# Mutations in a minibinder directed at an Endonucleobacter 2Fe-2S protein

The target is a 2Fe-2S iron-sulfur cluster binding domain-containing protein from Endonucleobacter.

Target sequence: MHEIKFSDRSYILETGETLLDGLLRQGARVPYSCKSGICHSCLLKLECGNPPKGSQVLLSQKQIQSRYILACQSKINSNIHIKLMKRDDTPATIISTTATTTTCVTLELHLRFPVQALTESSQSDLTLIINHALSKQCAIENIDKNGQKLSIVVERTVGDNFSTWIHEKANKGSQVMLQFI

Starting binder sequence: PRRSLSPTERRLLEIVEKFIKTLEEQEKMFQEMVEEAKEKGEDYYEYQYIYYIFKEQLEFMKELKAILEA

Backbone model:
């Protein structure tokens, strides 16, 4: 018998029981589809404890380093605390570009997934990813109250392909990726 | 009218339909979790993210079903 804390509720599972099956039989709302480890829908974040047997065999090194586990492949052998997977990036659309000075452009971005940033108590950073070769850490100027729109300012830097793309190629409708640290 | 399916095609369609049923249940469950959290003024980001994953998987599986039935 092992105690499994899933978010704010605890469940008792038997040694060797799969995490997914044990949680489902007790009425937990756990994501899944294939149950075979291939689709990764049952991916969960391990907050405390050791990764269960089999939990990370089908994961990438980045996923292992992020302490993700597959609930359908996890054989329970100790007490653990797990949560739903927290995504650290989101697609976004540029909805306006405004030249605020001769060297600065303000981008307004609409996030595909609302980010309930804990607050806009201070300017936080994000990584704006245009593509695999063009990305940069940017300061967030403003976030709307719903966490669905934000603005950033990009200064023109000579010889910097990122700032050049922002100033010369970015337009309304451009698709980017935002990564939150 | 639908064309006749081979035994292999029929088995594959059964598998796809099973996935569609599961994905519909999962999409609905997480959509409800998003709405519950919104009504309580609570964080719903993780639920909404998972909802969109299942919505995209469901769309893909429905397209696959349409190909198999063509």
């Amino acid at each position: 018998m092992h105690e499994i804390k899933f978010s704010d509720r605890s469940y008792i599972l038997e040694t060797g029981e799969t995490l997914l099956d044990g949680l489902l039989r007790q009425g937990a709302r756990v994501p899944y589809s294939c149950k075979s480890g291939i689709c990764h829908s049952c991916l969960l974040k391990l907050e405390c404890g050791n990764p269960p047997k089999g939990s990370q065999v089908l994961l990438s090194q980045k996923q292992i380093q992020s302490r993700y586990i597959l609930a359908c492949q996890s054989k329970i052998n100790s007490n653990i605390h797990i949560k739903l997977m927290k995504r650290d990036d989101t697609p976004a659309t540029i909805i306006s570009t405004t030249a605020t000075t001769t060297t600065c452009v303000t981008l307004e971005l609409h996030l595909r997934f609302p980010v309930q940033a804990l607050t806009e108590s201070s300017q936080s950073d994000l990584t704006l990813i245009i593509n695999h070769a063009l990305s940069k850490q940017c300061a967030i100027e403003n976030i709307d109250k719903n966490g669905q729109k934000l603005s950033i300012v990009v200064e023109r830097t000579v010889g910097d392909n990122f700032s050049t793309w922002i100033h010369e190629k970015a337009n309304k409708g451009s698709q980017v990726m935002l990564q939150f640290i | 009218p639908r064309r006749s399916l081979s035994p292999t095609e029929r088995r594959l369609l059964e598998i796809v339909e099973k996935f569609i049923k599961t994905l519909e249940e999962q999409e609905k469950m997480f959509q409800e979790m998003v709405e519950e959290a919104k009504e309580k003024g609570e964080d719903y980001y993780e639920y909404q993210y998972i909802y969109y994953i299942f919505k995209e998987q469901l769309e893909f599986m429905k397209e696959l079903k349409a190909i198999l039935e063509a």

All structures and outcomes described here are computational predictions, and none comes from an experiment.

## 1. Met29 to Ala

Against the target, the Met29 to Ala form is predicted to perform worse than its parent, the starting design. Met29, in the binder's first helix, lies against target Arg29, which alanine scarcely reaches. Binder Glu32 gains a salt bridge to that arginine, but this apparently cannot replace the packing of the long methionine side chain. Met29 is retained.

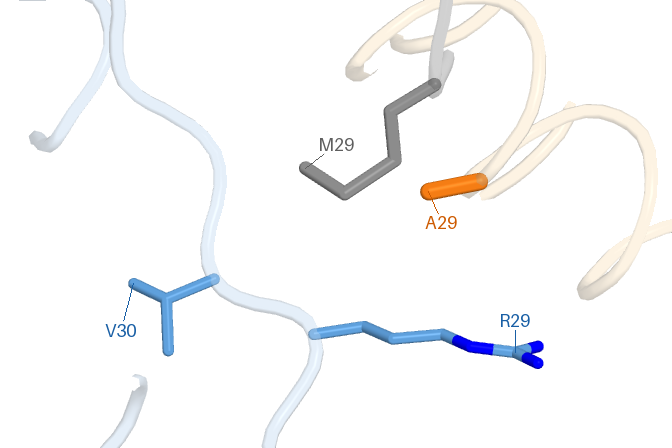
Met29 to Ala beside target Arg29 and Val30, with the old side chain in gray, the new one in orange and target residues in blue. These views use one predicted model apiece and draw its polar contacts as dashes; some don't hold up in repeat predictions, and the text doesn't count them.

## 2. Leu23 to Asp

Modelling suggests that Leu23 to Asp enhances recognition of the target. This first-helix leucine only grazes target Ser33, whereas aspartate forms a hydrogen bond with it. Binder Phe19 also gains contact with target Cys39. A carboxylate probably suits the small, polar serine better than a hydrocarbon does. This candidate becomes the parent.

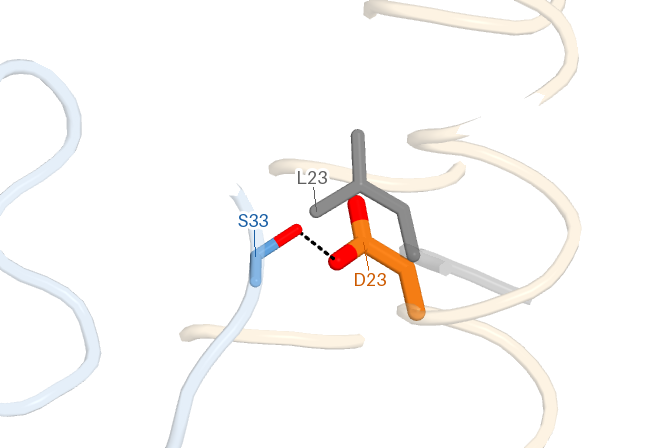
Leu23 to Asp beside target Ser33.

## 3. Gln48 to Glu

The Gln48 to Glu variant roughly keeps its predicted affinity. In the second helix, Gln48 rests on target Pro114; glutamate instead lies along target Val115 and Gln116 and accepts backbone hydrogen bonds from Gln116 and Ala117. Binder Tyr44 gains contact with target Ala117 and a hydrogen bond to Glu120, while binder Asp43 loses its salt bridge to target Lys86. The gains and losses may cancel, and the parent is unchanged.

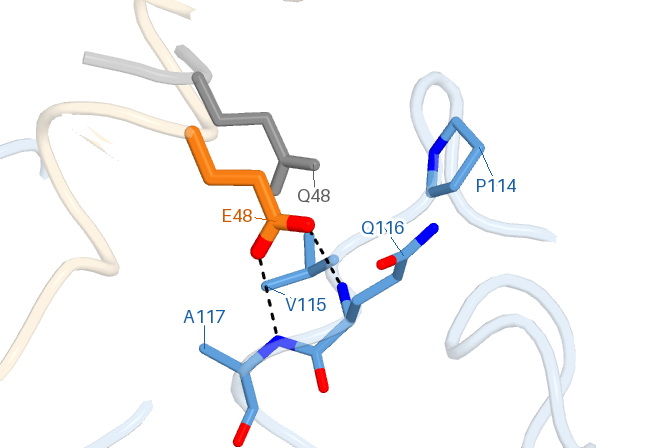
Gln48 to Glu with target Pro114, Val115, Gln116 and Ala117.

## 4. Tyr44 to Leu, Ile50 to Lys and Phe54 to Gln

Together, Tyr44 to Leu, Ile50 to Lys and Phe54 to Gln are predicted to render the binder far less potent at binding than the parent. In the second helix, Ile50 sits against target Leu84, and Phe54 against target Pro31, Tyr32 and Ser41. Their replacements only brush the target, lysine at Ser41 and glutamine at Tyr32. In the binder's loop, Leu44 keeps little of the tyrosine's contact with target Gln116. Lost hydrophobic packing is a likely cause, although no single mutation can be blamed. All three are discarded.

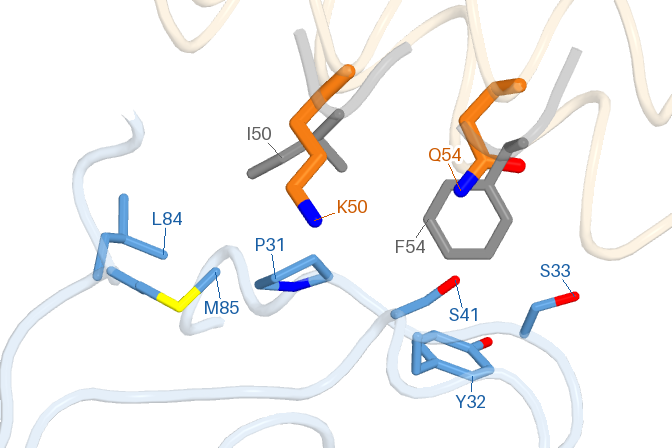
Phe54 to Gln and Ile50 to Lys among target Pro31, Tyr32, Ser41 and Leu84.

## 5. Gln26 to Leu, Phe30 to Val and Tyr44 to Thr

The computed effect of Gln26 to Leu, Phe30 to Val and Tyr44 to Thr on binding is a large reduction. In the parent's first helix, Gln26 meets target Pro31 and Tyr32 and hydrogen-bonds to the Tyr32 backbone, while Phe30 covers target Val30 and Pro31. Binder Tyr44 touches target Gln116. The variant cannot be placed reliably on the target, so its contacts are unknown. Leucine's lack of a polar side chain and the removal of both aromatic rings may contribute. The parent stands.

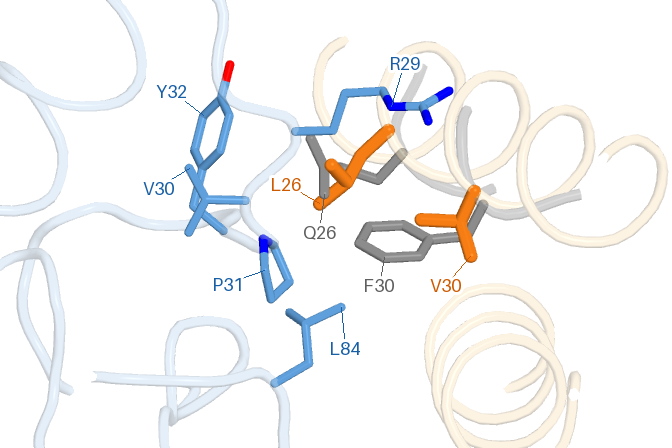
Gln26 to Leu and Phe30 to Val, with the variant laid onto the parent's pose, near target Val30, Pro31 and Tyr32.

## 6. Gln48 to Phe, Tyr49 to Glu and Tyr52 to Asp

The form carrying Gln48 to Phe, Tyr49 to Glu and Tyr52 to Asp is expected to perform worse than the parent. All three lie in the second helix. Glu49 still touches target Arg87 but lacks the tyrosine's hydrogen bond to it and its contact with Phe113. Binder Asp52 keeps target Phe113 but loses Pro114, and binder position 48 shifts from Pro114 to Phe113. Carboxylates are plausibly poor substitutes for rings beside this nonpolar target pair, though the mutations are not separated. None is kept.

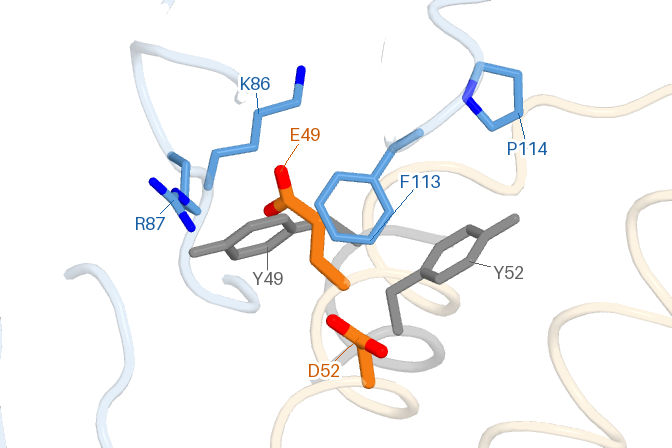
Tyr52 to Asp and Tyr49 to Glu with target Lys86, Arg87, Phe113 and Pro114.

## 7. Glu24 to Lys, Glu46 to Asp and Gln48 to Glu

The model suggests that Glu24 to Lys, Glu46 to Asp and Gln48 to Glu jointly enhance recognition of the target. In the second helix, Glu46 merely leans on target Leu84 and Lys86, whereas the shorter aspartate forms a salt bridge with Lys86 and a hydrogen bond to the Arg87 backbone. Binder Glu48 again bonds to the backbone of target Gln116 and Ala117, and now also pairs with Arg87. Binder Tyr44 gains target Ala117 and Glu120, though the Asp43 salt bridge and the hydrogen bond from binder Tyr49 to Arg87 are lost. Position 24, in the first helix, has no lasting target contact in either form.

Since Gln48 to Glu alone is neutral in candidate 3, the benefit seems to need at least one of the other mutations, perhaps because two acids together complement the adjacent basic residues of the target. This candidate becomes the parent.

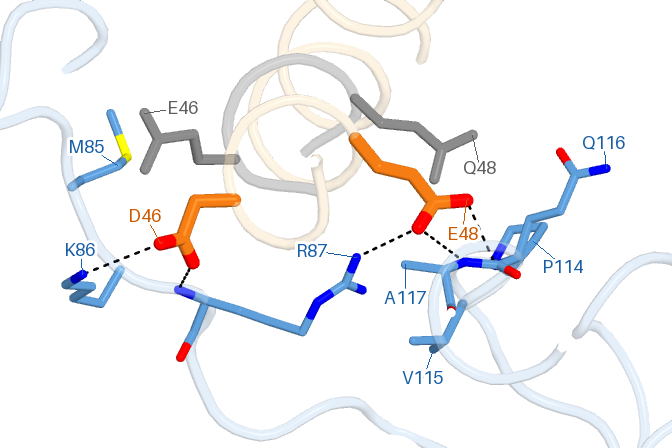
Gln48 to Glu and Glu46 to Asp with target Lys86, Arg87, Gln116 and Ala117.

## 8. Lys38 to Leu, Tyr49 to Glu and Glu56 to Gln

The variant with Lys38 to Leu, Tyr49 to Glu and Glu56 to Gln suffers a large loss of predicted affinity. Binder Tyr49 spans target Met85 through Asp88 and Phe113, and bonds to the Asp88 backbone; glutamate keeps only Arg87, albeit with a salt bridge. Further along the second helix, Gln56 gives up a salt bridge to target Arg112 and contact with Phe113. In the first helix, Leu38 loses a marginal contact with target Gln116. The new charge pair apparently cannot offset these combined losses, and the parent is retained.

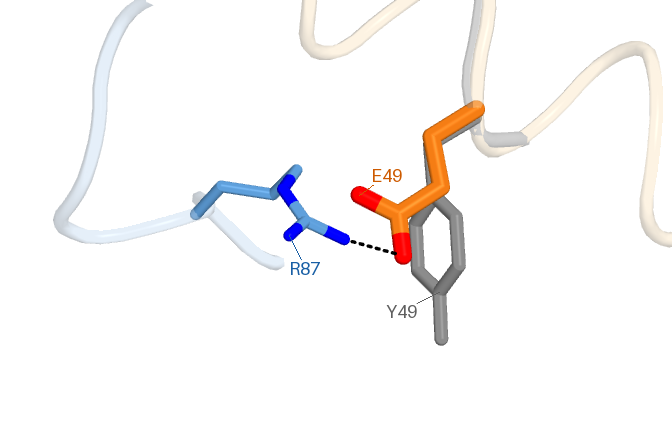
Tyr49 to Glu beside target Arg87, with the parent laid onto the new pose.

## 9. Phe19 to Met

Phe19 to Met is predicted to leave the binder about as potent at binding as the parent. This first-helix ring contacts target Ser33, Cys34 and Cys39, and methionine keeps both cysteines. Binder Gln57 gains hydrogen bonds to target Ser33 and Ser41. A flexible nonpolar side chain seems adequate here, but the mutation is not adopted.

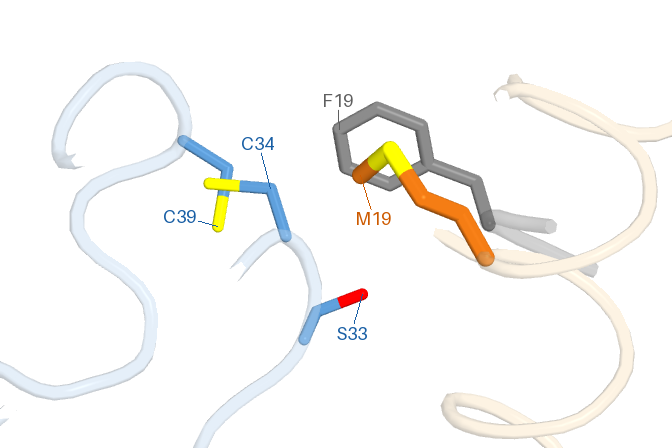
Phe19 to Met with target Ser33, Cys34 and Cys39.

## 10. Ser6 to Asn, Phe30 to Trp and Ile53 to Met

Judged against the parent, the modelled effect of Ser6 to Asn, Phe30 to Trp and Ile53 to Met on binding is essentially neutral. Tryptophan keeps the phenylalanine's contacts with target Pro31 and Leu84 and extends to Arg29 and Val30. In the second helix, Met53 reaches target Ser41, where isoleucine only skims Met85. Binder loop position 6 makes no stable contact either way. The added packing brings no evident benefit, possibly because binder Ile50 loses target Met85. The parent is unchanged.

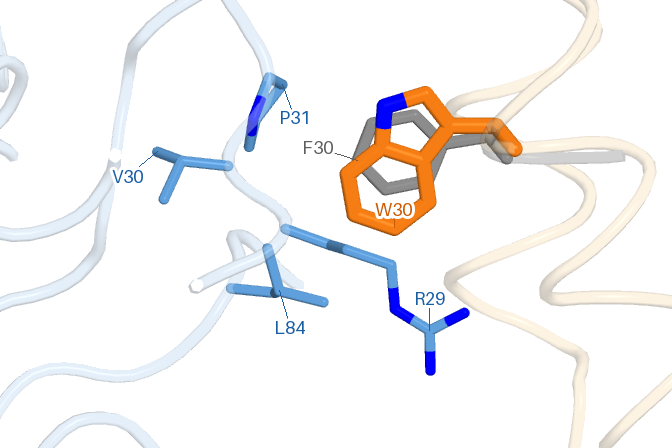
Phe30 to Trp with target Arg29, Val30, Pro31 and Leu84.

## 11. Ile50 to Ala

Against the target, the Ile50 to Ala form is predicted to perform worse than the parent. Isoleucine nestles against target Leu84 and Met85, while alanine holds no consistent contact. Binder Phe30 also loses Leu84, and new contacts from binder Tyr45 and Ile53 apparently do not compensate. As with lysine in candidate 4, the result suggests that this site needs nonpolar bulk. Ile50 stays.

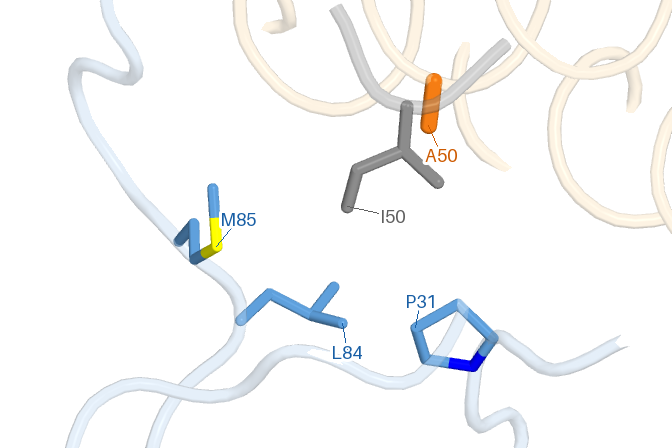
Ile50 to Ala with target Pro31, Leu84 and Met85.

## 12. Tyr49 to Asn

Modelling suggests that Tyr49 to Asn hinders recognition of the target. Asparagine still meets target Arg87 and Phe113 but loses Met85, Lys86 and Asp88, including the backbone hydrogen bond. This single mutation shows that the position matters in its own right, consistent with both candidates carrying Glu49. The tyrosine's reach and broad ring probably let it bridge two target segments, and it is retained.

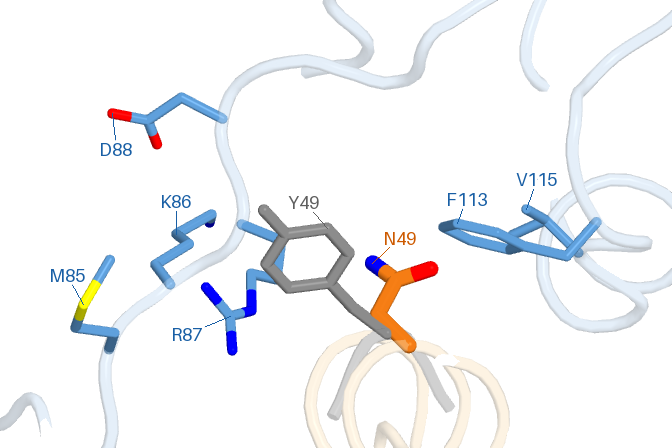
Tyr49 to Asn with target Met85 through Asp88 and Phe113.

## 13. Phe30 to Trp, Asp43 to Ser and Ile53 to Met

The variant with Phe30 to Trp, Asp43 to Ser and Ile53 to Met keeps about the parent's computed affinity. Tryptophan again adds target Arg29 and Val30, but binder Met53 now only grazes target Ser41, Arg87 and Phe113. Binder loop residue Asp43 has no steady partner in this parent, nor does serine. Some packing by binder Tyr44, Tyr45 and Asp46 is lost, which may balance the larger ring. The mutations are not carried forward.

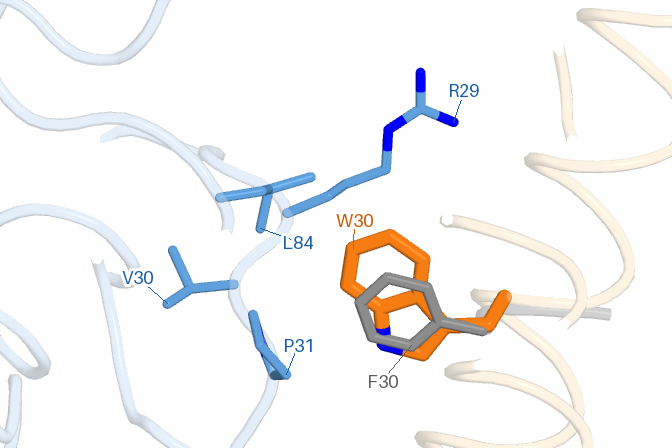
Phe30 to Trp beside target Arg29, Val30, Pro31 and Leu84.

## 14. Ile53 to Tyr

Ile53 to Tyr is expected to leave binding about as strong as the parent's. In place of a faint contact with target Met85, tyrosine lies against target Ser41 and hydrogen-bonds to it and to the Cys39 backbone. Binder Phe30, Tyr45 and Ile50 meanwhile lose target Leu84, Leu118 and Met85, respectively. The new bonds may only repay this lost packing and the cost of shedding water. Ile53 is kept.

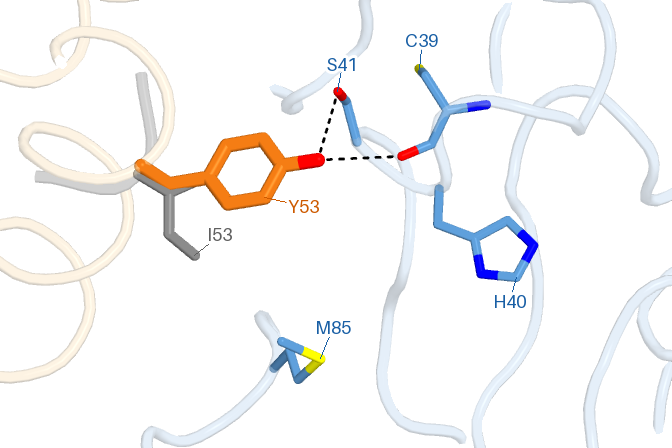
Ile53 to Tyr with target Cys39, His40, Ser41 and Met85.

## 15. Met33 to Tyr

The predicted effect of Met33 to Tyr on binding, judged against the parent, is a reduction. Both side chains reach target Arg29 from the first helix, so that contact does not explain the result. Binder Gln26, Met29 and Phe30 lose packing against target Pro31, Arg29 and Leu84, respectively, although binder Tyr47 and Ile50 gain contacts. The rigid ring may unsettle its neighbours along the helix. Met33 stays.

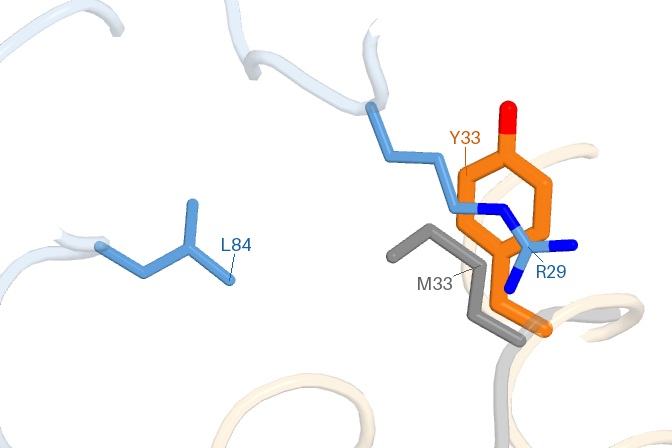
Met33 to Tyr with target Arg29 and Leu84.

## 16. Glu25 to Ala

The Glu25 to Ala form is predicted to perform on a par with the parent. This first-helix glutamate has only a glancing contact with target Tyr32, which alanine lacks, and binder Tyr45 loses target Leu118. The position appears peripheral to the interface, and the parent is retained.

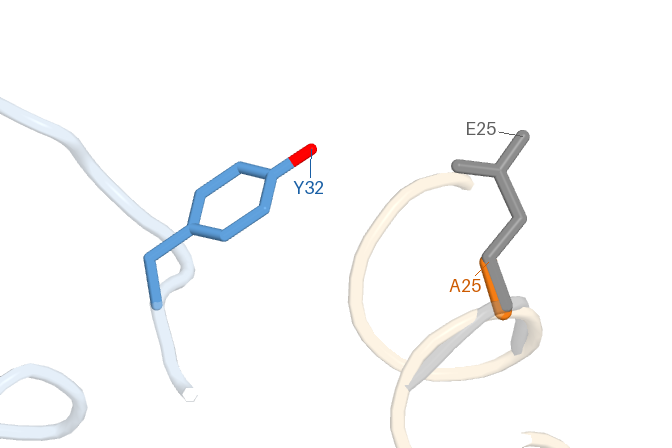
Glu25 to Ala beside target Tyr32.

## 17. Tyr44 to Phe

The model suggests that Tyr44 to Phe has little effect on recognition of the target. From the binder's loop, either ring lies against target Gln116, Ala117 and Glu120, and only the hydrogen bond to Glu120 disappears. The hydroxyl therefore seems dispensable while the ring remains. The mutation is not adopted.

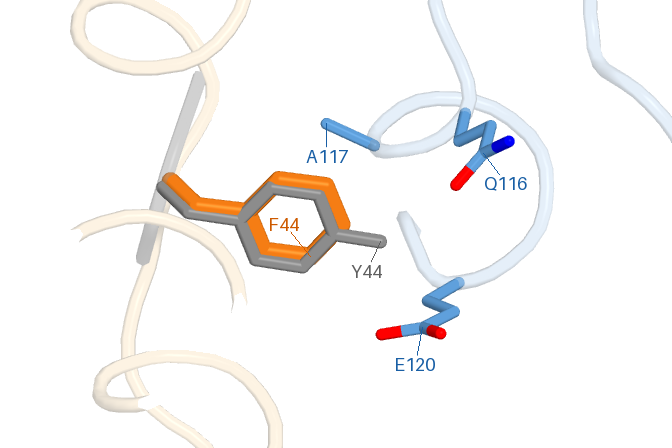
Tyr44 to Phe with target Gln116, Ala117 and Glu120.

## The final design and what the target favors

The best design is candidate 7, which carries Leu23 to Asp, Glu24 to Lys, Glu46 to Asp and Gln48 to Glu. It is predicted to bind far better than the starting design, and its interface is modelled with confidence.

Final binder sequence: PRRSLSPTERRLLEIVEKFIKTDKEQEKMFQEMVEEAKEKGEDYYDYEYIYYIFKEQLEFMKELKAILEA

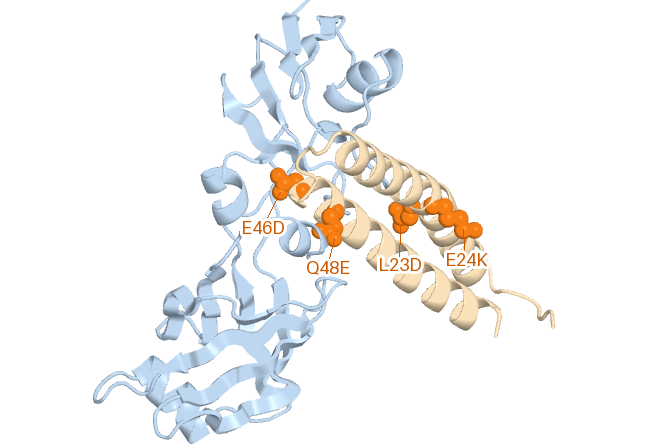
The final complex, with the target in pale blue, the binder in pale orange and side chains that differ from the start as orange spheres.

On the binder's first helix, the predictions favor aspartate at position 23 to hydrogen-bond with target Ser33, and methionines at 29 and 33 along target Arg29. Binder Gln26 and Phe30, with Phe54 from the second helix, cover the surface around target Pro31 and Tyr32, although their importance is inferred only from combined mutations.

On the second helix, the predictions favor tyrosine at 49, spanning target Met85 through Asp88 and Phe113, and a bulky nonpolar residue at 50 against target Leu84 and Met85. Acids at binder positions 46 and 48, introduced together with Lys24, complement target Lys86, Arg87 and nearby backbone. Binder Tyr45 packs broadly and Glu56 pairs with target Arg112, but neither is tested alone.

Binder positions 19, 30, 44 and 53 tolerate the large nonpolar or aromatic replacements Met, Trp, Phe and Tyr, respectively, without predicted gain. The predictions disfavor shortening binder Met29, Tyr49 or Ile50, placing tyrosine at 33, and combinations that exchange the second helix's packing residues for charged or polar ones, even when a new salt bridge results.